# Designing a minibinder against a bacterial ACT domain-containing protein

The target is a bacterial ACT domain-containing protein.

Target sequence: MIIKQISVFVENKAGRLADITAVLGRAGIDIRFLSIADTSDFGILRMLVNRPEEAVQVLKEAGLTAKITDVIGVRMSDVPGTFAGVAKIMADVNISIDYMYAFISRKTNEAFLIMRIEEIETGMEALKAHGVALLPSEELYDL

Starting minibinder sequence: GRFTSSVYDVDGMSNEEIVEFMVKVFNDIVKEIKEDDDDDDDYIIDLDIEKDDDGKKVLRVEVIKN

Predicted starting complex, target first:
């Protein structure tokens, strides 16, 4: 299942993250996961939320530059093995990986990988064909 | 939480070489996480392939311990 990630461009200001969380909080939108990717010019906040279409709408209404980015989620039972296997499958089908982020909980023994690639449907079908455990969007909404 | 950030020069590498390098870096980080004495933490490992200010391809790796 394709996951709808929220990407928000921020000017690397400490208050901007607080603004984003306040906007989403007032709309009753739960942030399940967030990561910050900095570039030389801007920061990009990556969020997984329970209601992505509504989130992007309220963020845009608040004057923020936000979009939905389609990503693939992978459950990792054997973290090094799953990561290496996913990366090899993408290389084998000649799909470039833009970025990945992994969540690893020592507390709950849960781990998942989020991956952004350009040929997302082709990449997802290749992962399915190799028996990779995809993270369904419904589970993300209930995490 | 702890935060580490590393930037690796991957300019001139083929896609296959970049993939092998990402796997090595990721596995090294996972090994360090397993050796960490604090068993109650969550970790985020972020791997971005991007271009720096000079247009060179780099792998940016960030590890956040919560």

Nothing here rests on binding measurements: every structure and every effect is a prediction.

## Leu47Met

Leu47Met, in the binder's second strand, is predicted to be advantageous and becomes the running best. Both residues share backbone hydrogen bonds with target Met100, but the side chain's partner changes from target Phe83 to Met100 itself. Binder Met22 shifts the opposite way, to Phe83, while binder Phe26 gains Met100 and binder Asn15 gains target Ser96. Flexible methionine may let this hydrophobic cluster settle more snugly.

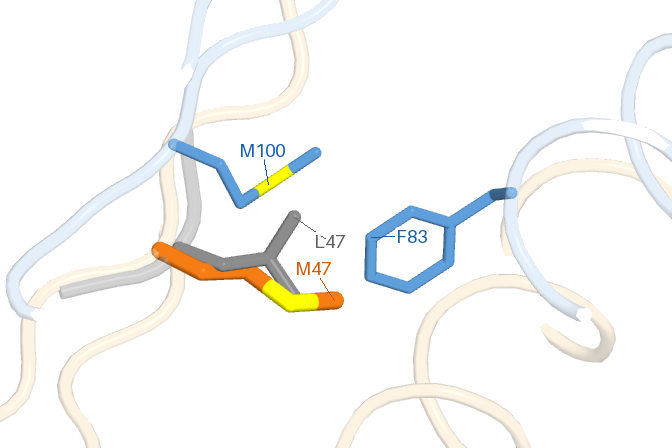
Leu47Met beside target Phe83 and Met100, with the old side chain gray, the new one orange and target residues blue. Each close-up shows one of several predicted models, with close polar atoms joined by dashes; only those that persist from model to model count as bonds in the text.

## Asn15Tyr and Ile33Met

These substitutions in the binder's first helix are together disfavored by the calculation. Tyr15 gives up asparagine's hydrogen bond to target Ser96, gaining one to the Ile95 backbone and a contact with Ala91. Met33 leans on target Ile104 instead of Arg106, keeping its backbone hydrogen bond to the arginine. These exchanges do not clearly explain the setback.

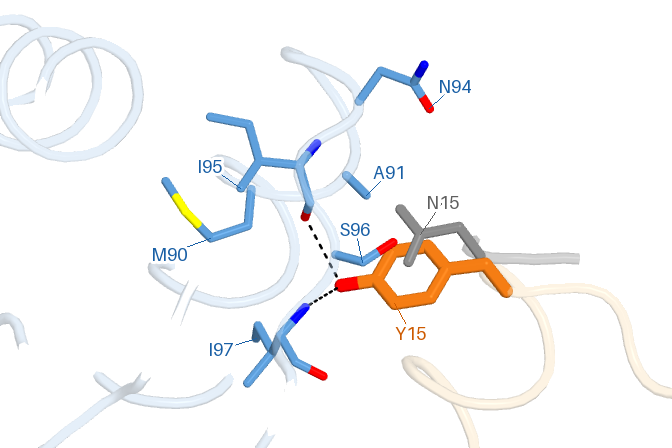
Asn15Tyr with target Ala91, Ile95, Ser96 and their neighbors.

## Phe3Met and Phe26Met

Replacing both phenylalanines is computed to be unfavorable. In the first strand, position 3 loses its contact with target Thr39. In the first helix, Phe26 spans target Met76, Val79, Phe83, Met100 and Ala102, whereas methionine retains only Phe83 and Met100. A slender chain probably covers this hydrophobic patch less well than a ring, though either substitution could contribute.

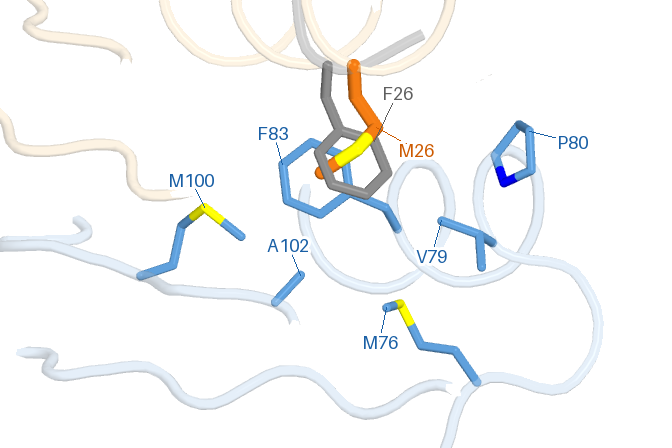
Phe26Met among target Met76, Val79, Phe83, Met100 and Ala102.

## Ile45Thr and Ile49Tyr

This second-strand variant is predicted to be severely damaging. Thr45 preserves the backbone pairing with target Ala102, but Tyr49 loses the pairing with Asp98 and only grazes that residue and Ile97. Binder Asn15 and Ile44 also lose contacts. The bulky tyrosine may pry away the strand's end, and polar threonine may weaken hydrophobic packing.

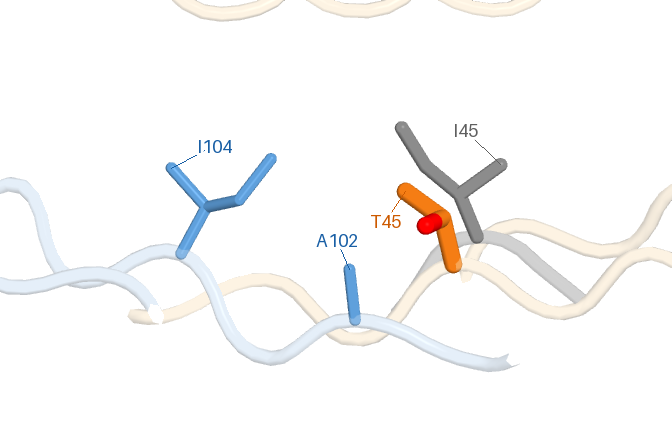
Ile45Thr beside target Ala102 and Ile104.

## Phe26Arg

Phe26Arg is strongly disfavored by the calculation. No reliable bound arrangement emerges, so the arginine's contacts are unknown. The phenylalanine it replaces sits among nonpolar target side chains, including Val79, Phe83 and Met100, where a charge would presumably shed its water without finding a partner.

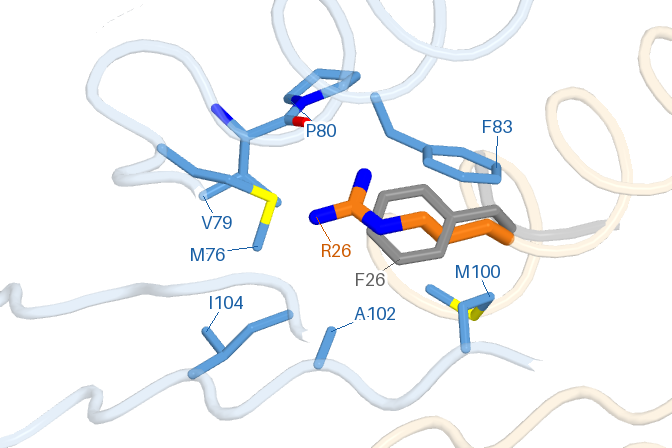
Phe26Arg, laid onto the earlier design's pose, among target Val79, Phe83, Met100 and their neighbors.

## Ser5Lys and Met22Lys

The two lysines are predicted to destabilize the complex greatly. Position 5, in the first strand, has little target contact before or after. Helical Met22 rests against target Phe83, which Lys22 merely brushes, along with Ile97. Binder Ile49 also loses its backbone bond to target Asp98. Charge beside the hydrophobic cluster is a plausible cause, although Met22Lys is not tested alone.

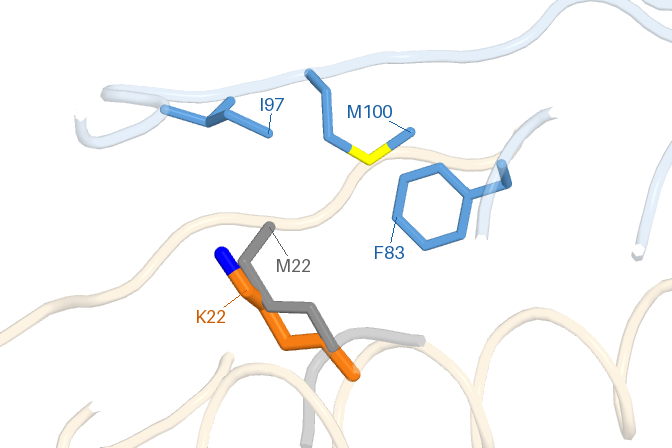
Met22Lys near target Phe83, Ile97 and Met100.

## Asp39Arg

Asp39Arg, in a binder loop, is predicted to be tolerated, leaving the running best unchanged. The aspartate only skims target Arg106 and Lys107, and the arginine brings a like charge close to Arg106. The indifference to charge reversal suggests that this side chain contributes little.

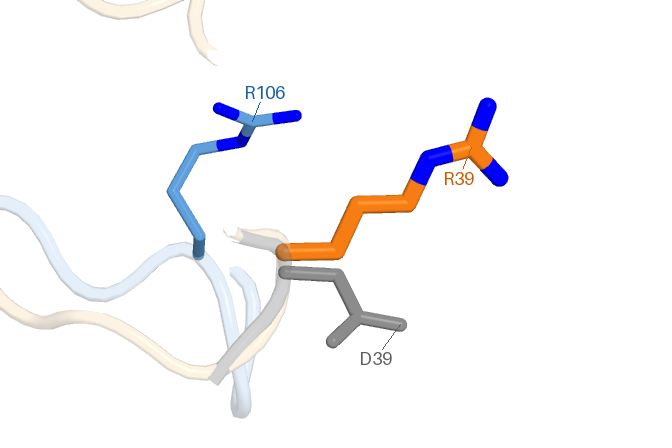
Asp39Arg next to target Arg106.

## Ile44Phe and Met47Tyr

This pair in the second strand is computed to be highly unfavorable. Phe44 extends isoleucine's contact with target Phe33 to Leu34, Ser35 and Tyr101. Tyr47 keeps Met100 and adds Phe83, but binder Phe26 loses target Met100 and Ala102. The tyrosine may crowd Phe26 aside, so that new contacts come at the expense of better ones.

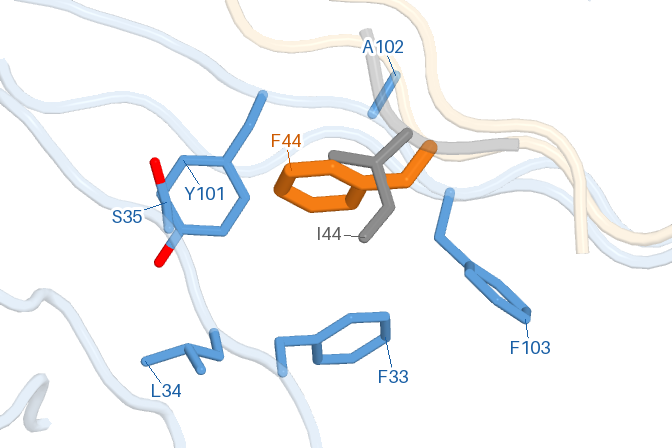
Ile44Phe with target Phe33, Leu34, Ser35 and Tyr101.

## Lys34Leu and Tyr43Val

Together these substitutions are computed to be neutral and are not retained. Helical position 34 is peripheral with either side chain. In the second strand, Val43 keeps the backbone pairing with target Ile104 but loses tyrosine's contact with Arg106. Binder Ile33 and Asp41 also lose contacts with that arginine, which seem dispensable in this variant.

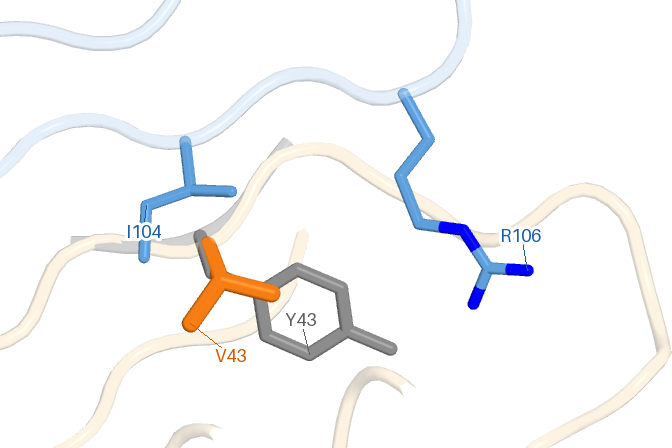
Tyr43Val beside target Ile104 and Arg106.

## Phe26Leu and Glu62Tyr

The calculation disfavors this variant by a wide margin. Leu26 holds target Val79 and Phe83 but no longer reaches Met76, Met100 or Ala102. In the third strand, Tyr62 removes a like-charge approach to target Asp38 and moves a hydrogen bond from the backbone of Thr39 to that of Asp38. Incomplete filling at position 26 is the likelier cause, though the effects are not separated.

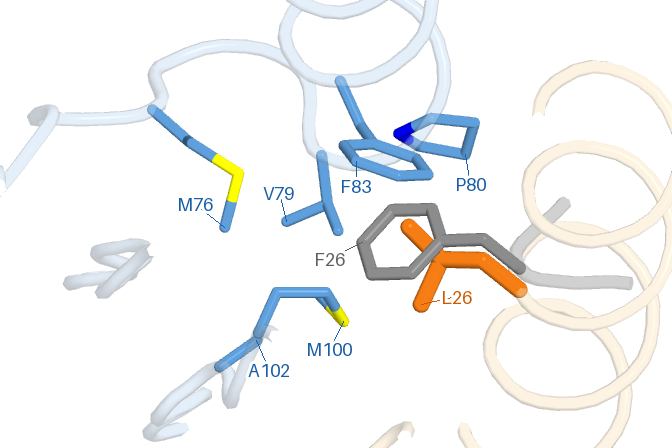
Phe26Leu among target Met76, Val79, Phe83, Met100 and Ala102.

## Glu16Gln

Glu16Gln is predicted to be tolerated, without displacing the running best. Both side chains make only glancing contact with target Ala91 from the binder's first helix, so removing the charge apparently alters little.

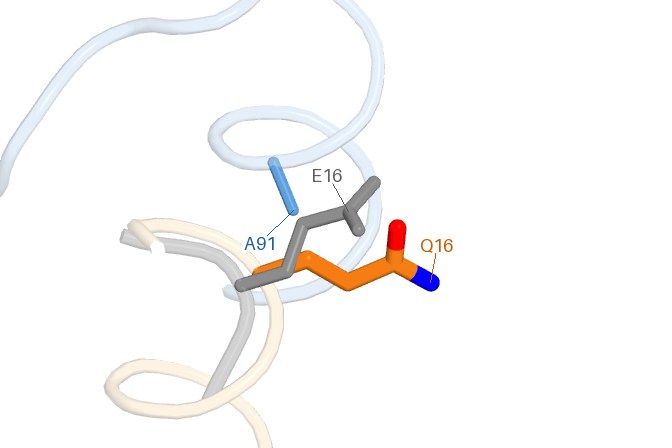
Glu16Gln near target Ala91.

## Asp42Phe and Met47Tyr

This second-strand combination is predicted to be very damaging. Phe42 stays against target Phe103 and Ser105 but cannot make aspartate's hydrogen bond to the serine. Tyr47 retains its Met100 contacts, while binder Phe26 loses target Met100 and binder Met22 trades target Phe83 for Met100. Both variants containing Tyr47 disturb Phe26, which casts suspicion on the tyrosine without isolating it.

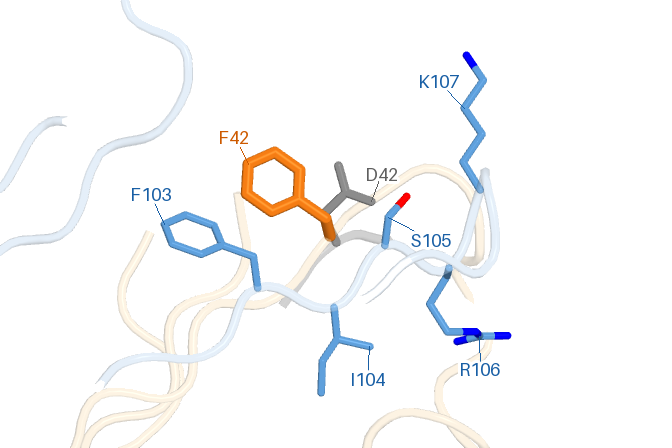
Asp42Phe with target Phe103, Ser105 and their neighbors.

## Tyr43Phe

Tyr43Phe is computed to make no appreciable difference and is set aside. The ring still lies against target Arg106, the backbone still pairs with Ile104, and binder Ile45 gains a contact with that isoleucine. The tyrosine hydroxyl appears unnecessary.

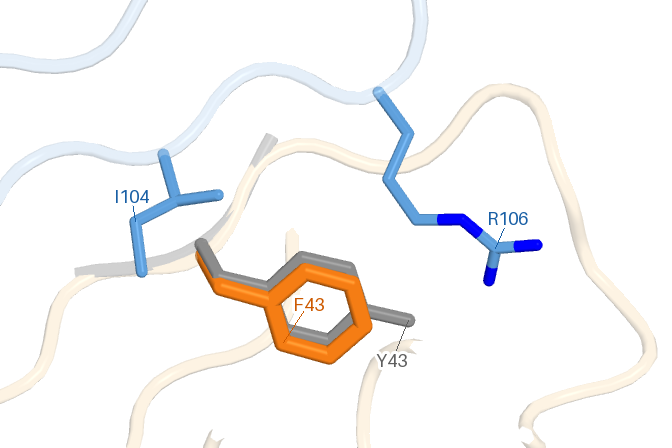
Tyr43Phe beside target Ile104 and Arg106.

## Asp39Pro and Asp41Ala

These loop substitutions are predicted to stabilize the complex, and both enter the running best. Pro39 replaces a marginal contact with a backbone hydrogen bond to target Lys107, necessarily through its carbonyl. Ala41 keeps the backbone bond to target Arg106, although binder Ile33 loses its side-chain contact there. Proline may restrain the loop, and removing two aspartates may ease repulsion within this very acidic segment.

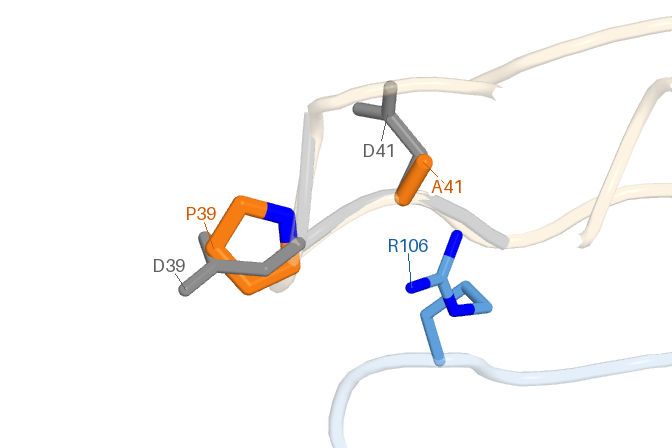
Asp39Pro and Asp41Ala near target Arg106.

## Phe3Val and Met22Ile

Against the updated running best, this variant is computed to be unfavorable. Val3 loses phenylalanine's contacts with target Ala37 and Thr39. Ile22 still meets target Phe83, but binder Phe26 loses Met100. The missing ring at position 3 could be responsible, as could a branched side chain unsettling the cluster around position 22.

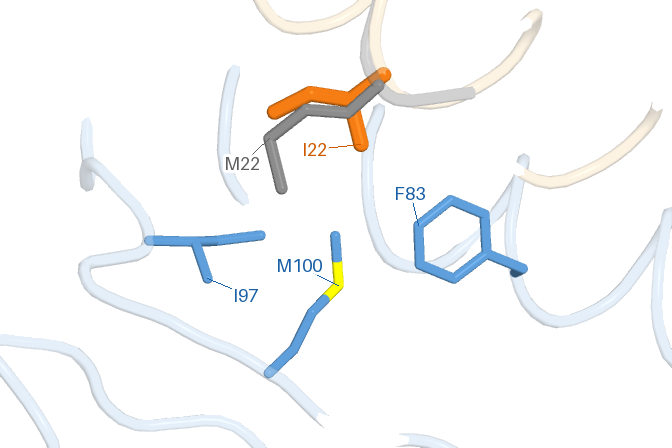
Met22Ile near target Phe83, Ile97 and Met100.

## Val23Ile and Val30Tyr

This pair in the first helix is favored by the calculation and becomes the running best. Ile23 keeps target Phe83 and Ala84 and adds Ala87 and Lys88. Tyr30 keeps target Val79 and Pro80 and reaches Ile104. Although binder Phe26 loses target Met76, both larger side chains appear to fill room around the hydrophobic cluster. Their individual contributions are unknown.

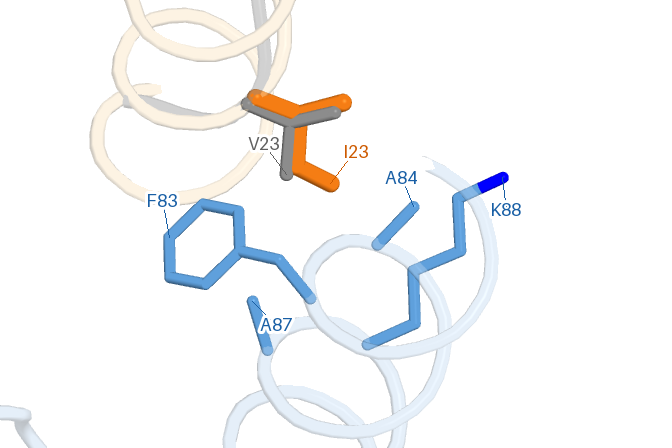
Val23Ile against target Phe83, Ala84, Ala87 and Lys88.

## Asp46Ser

Asp46Ser, in the second strand, is predicted to be tolerated but is not adopted. Serine keeps the contact with target Tyr101 and loses the hydrogen bond to Ser35. That bond may be worth little because water offers competing partners.

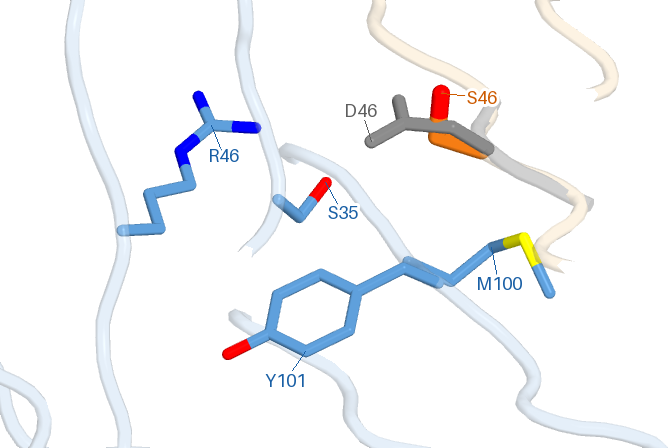
Asp46Ser with target Ser35, Arg46, Met100 and Tyr101.

## Glu20Asp and Asp46Ser

The calculation neither favors nor disfavors this combination, so the running best stands. Helical Glu20 has no lasting target contact, whereas Asp20 forms a salt bridge with target Lys88. Ser46 again loses target Ser35. Since Asp46Ser alone is neutral, the new salt bridge seems to add little.

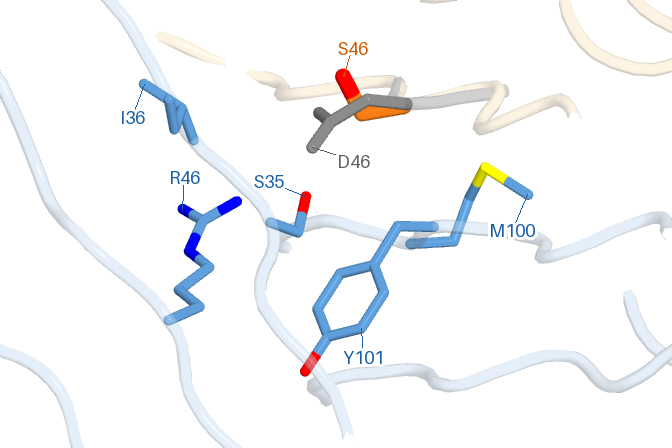
Asp46Ser near target Ser35, Ile36, Arg46 and Tyr101.

## Ile44Val and Asp46Ser

This second-strand variant is also computed to be neutral and is not kept. Ile44 now has only light target contacts, while Val44 settles against target Phe103 as binder Asp42 loses it. Ser46 retains target Tyr101 without the Ser35 bond. Smaller side chains seem adequate at both positions.

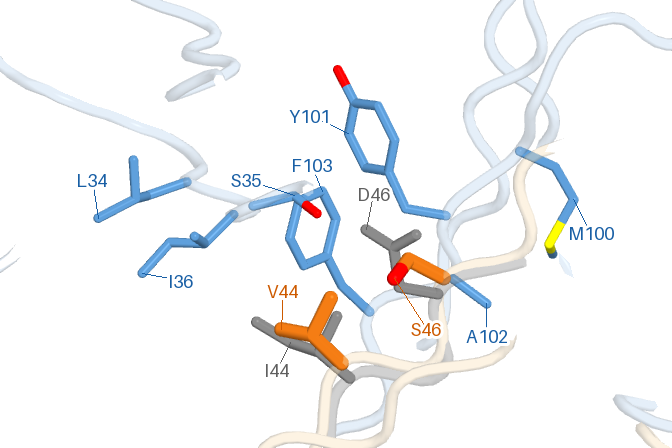
Ile44Val and Asp46Ser with target Leu34, Ser35, Tyr101 and Phe103.

## The resulting design

The best design overall carries Val23Ile, Val30Tyr, Asp39Pro, Asp41Ala and Leu47Met. It is computed to be far more favorable than the starting design, and its interface is predicted with confidence.

Final sequence: GRFTSSVYDVDGMSNEEIVEFMIKVFNDIYKEIKEDDDPDADYIIDMDIEKDDDGKKVLRVEVIKN

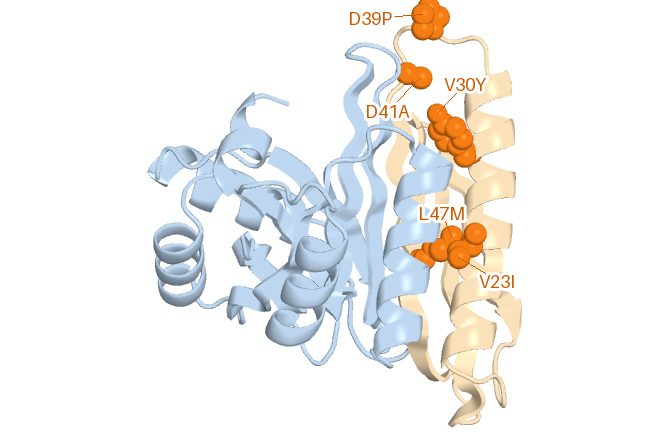
The whole final complex, with the target pale blue, the binder pale orange and side chains that differ from the start as orange spheres.

## What the target wants from a binder

The predictions favor a hydrophobic helix face laid over target Val79, Pro80, Phe83, Ala87 and Met100. Binder Phe26 is central, and every variant replacing it is disfavored. Around it, the calculation prefers flexible methionines at 22 and 47 and the larger pair Ile23 and Tyr30. Phe3, which reaches target Thr39, also appears worth keeping.

The predictions also favor continuous backbone pairing, from binder residues 43, 45, 47 and 49 to target Ile104, Ala102, Met100 and Asp98. A loop carrying Pro39 and Ala41 extends this to target Arg106 and Lys107. Binder Asp42 adds a hydrogen bond to target Ser105, and Asp48 a salt bridge to target Arg46. Positions 16, 20, 34, 43 and 46 accept the substitutions tried.

The clearest thing to avoid is arginine at 26. On the evidence of paired substitutions, the predictions also argue against smaller side chains at 26, lysine at 22, and tyrosine at 47 or 49. Added bulk is favored where it extends the hydrophobic surface while leaving Phe26 seated and the strand paired.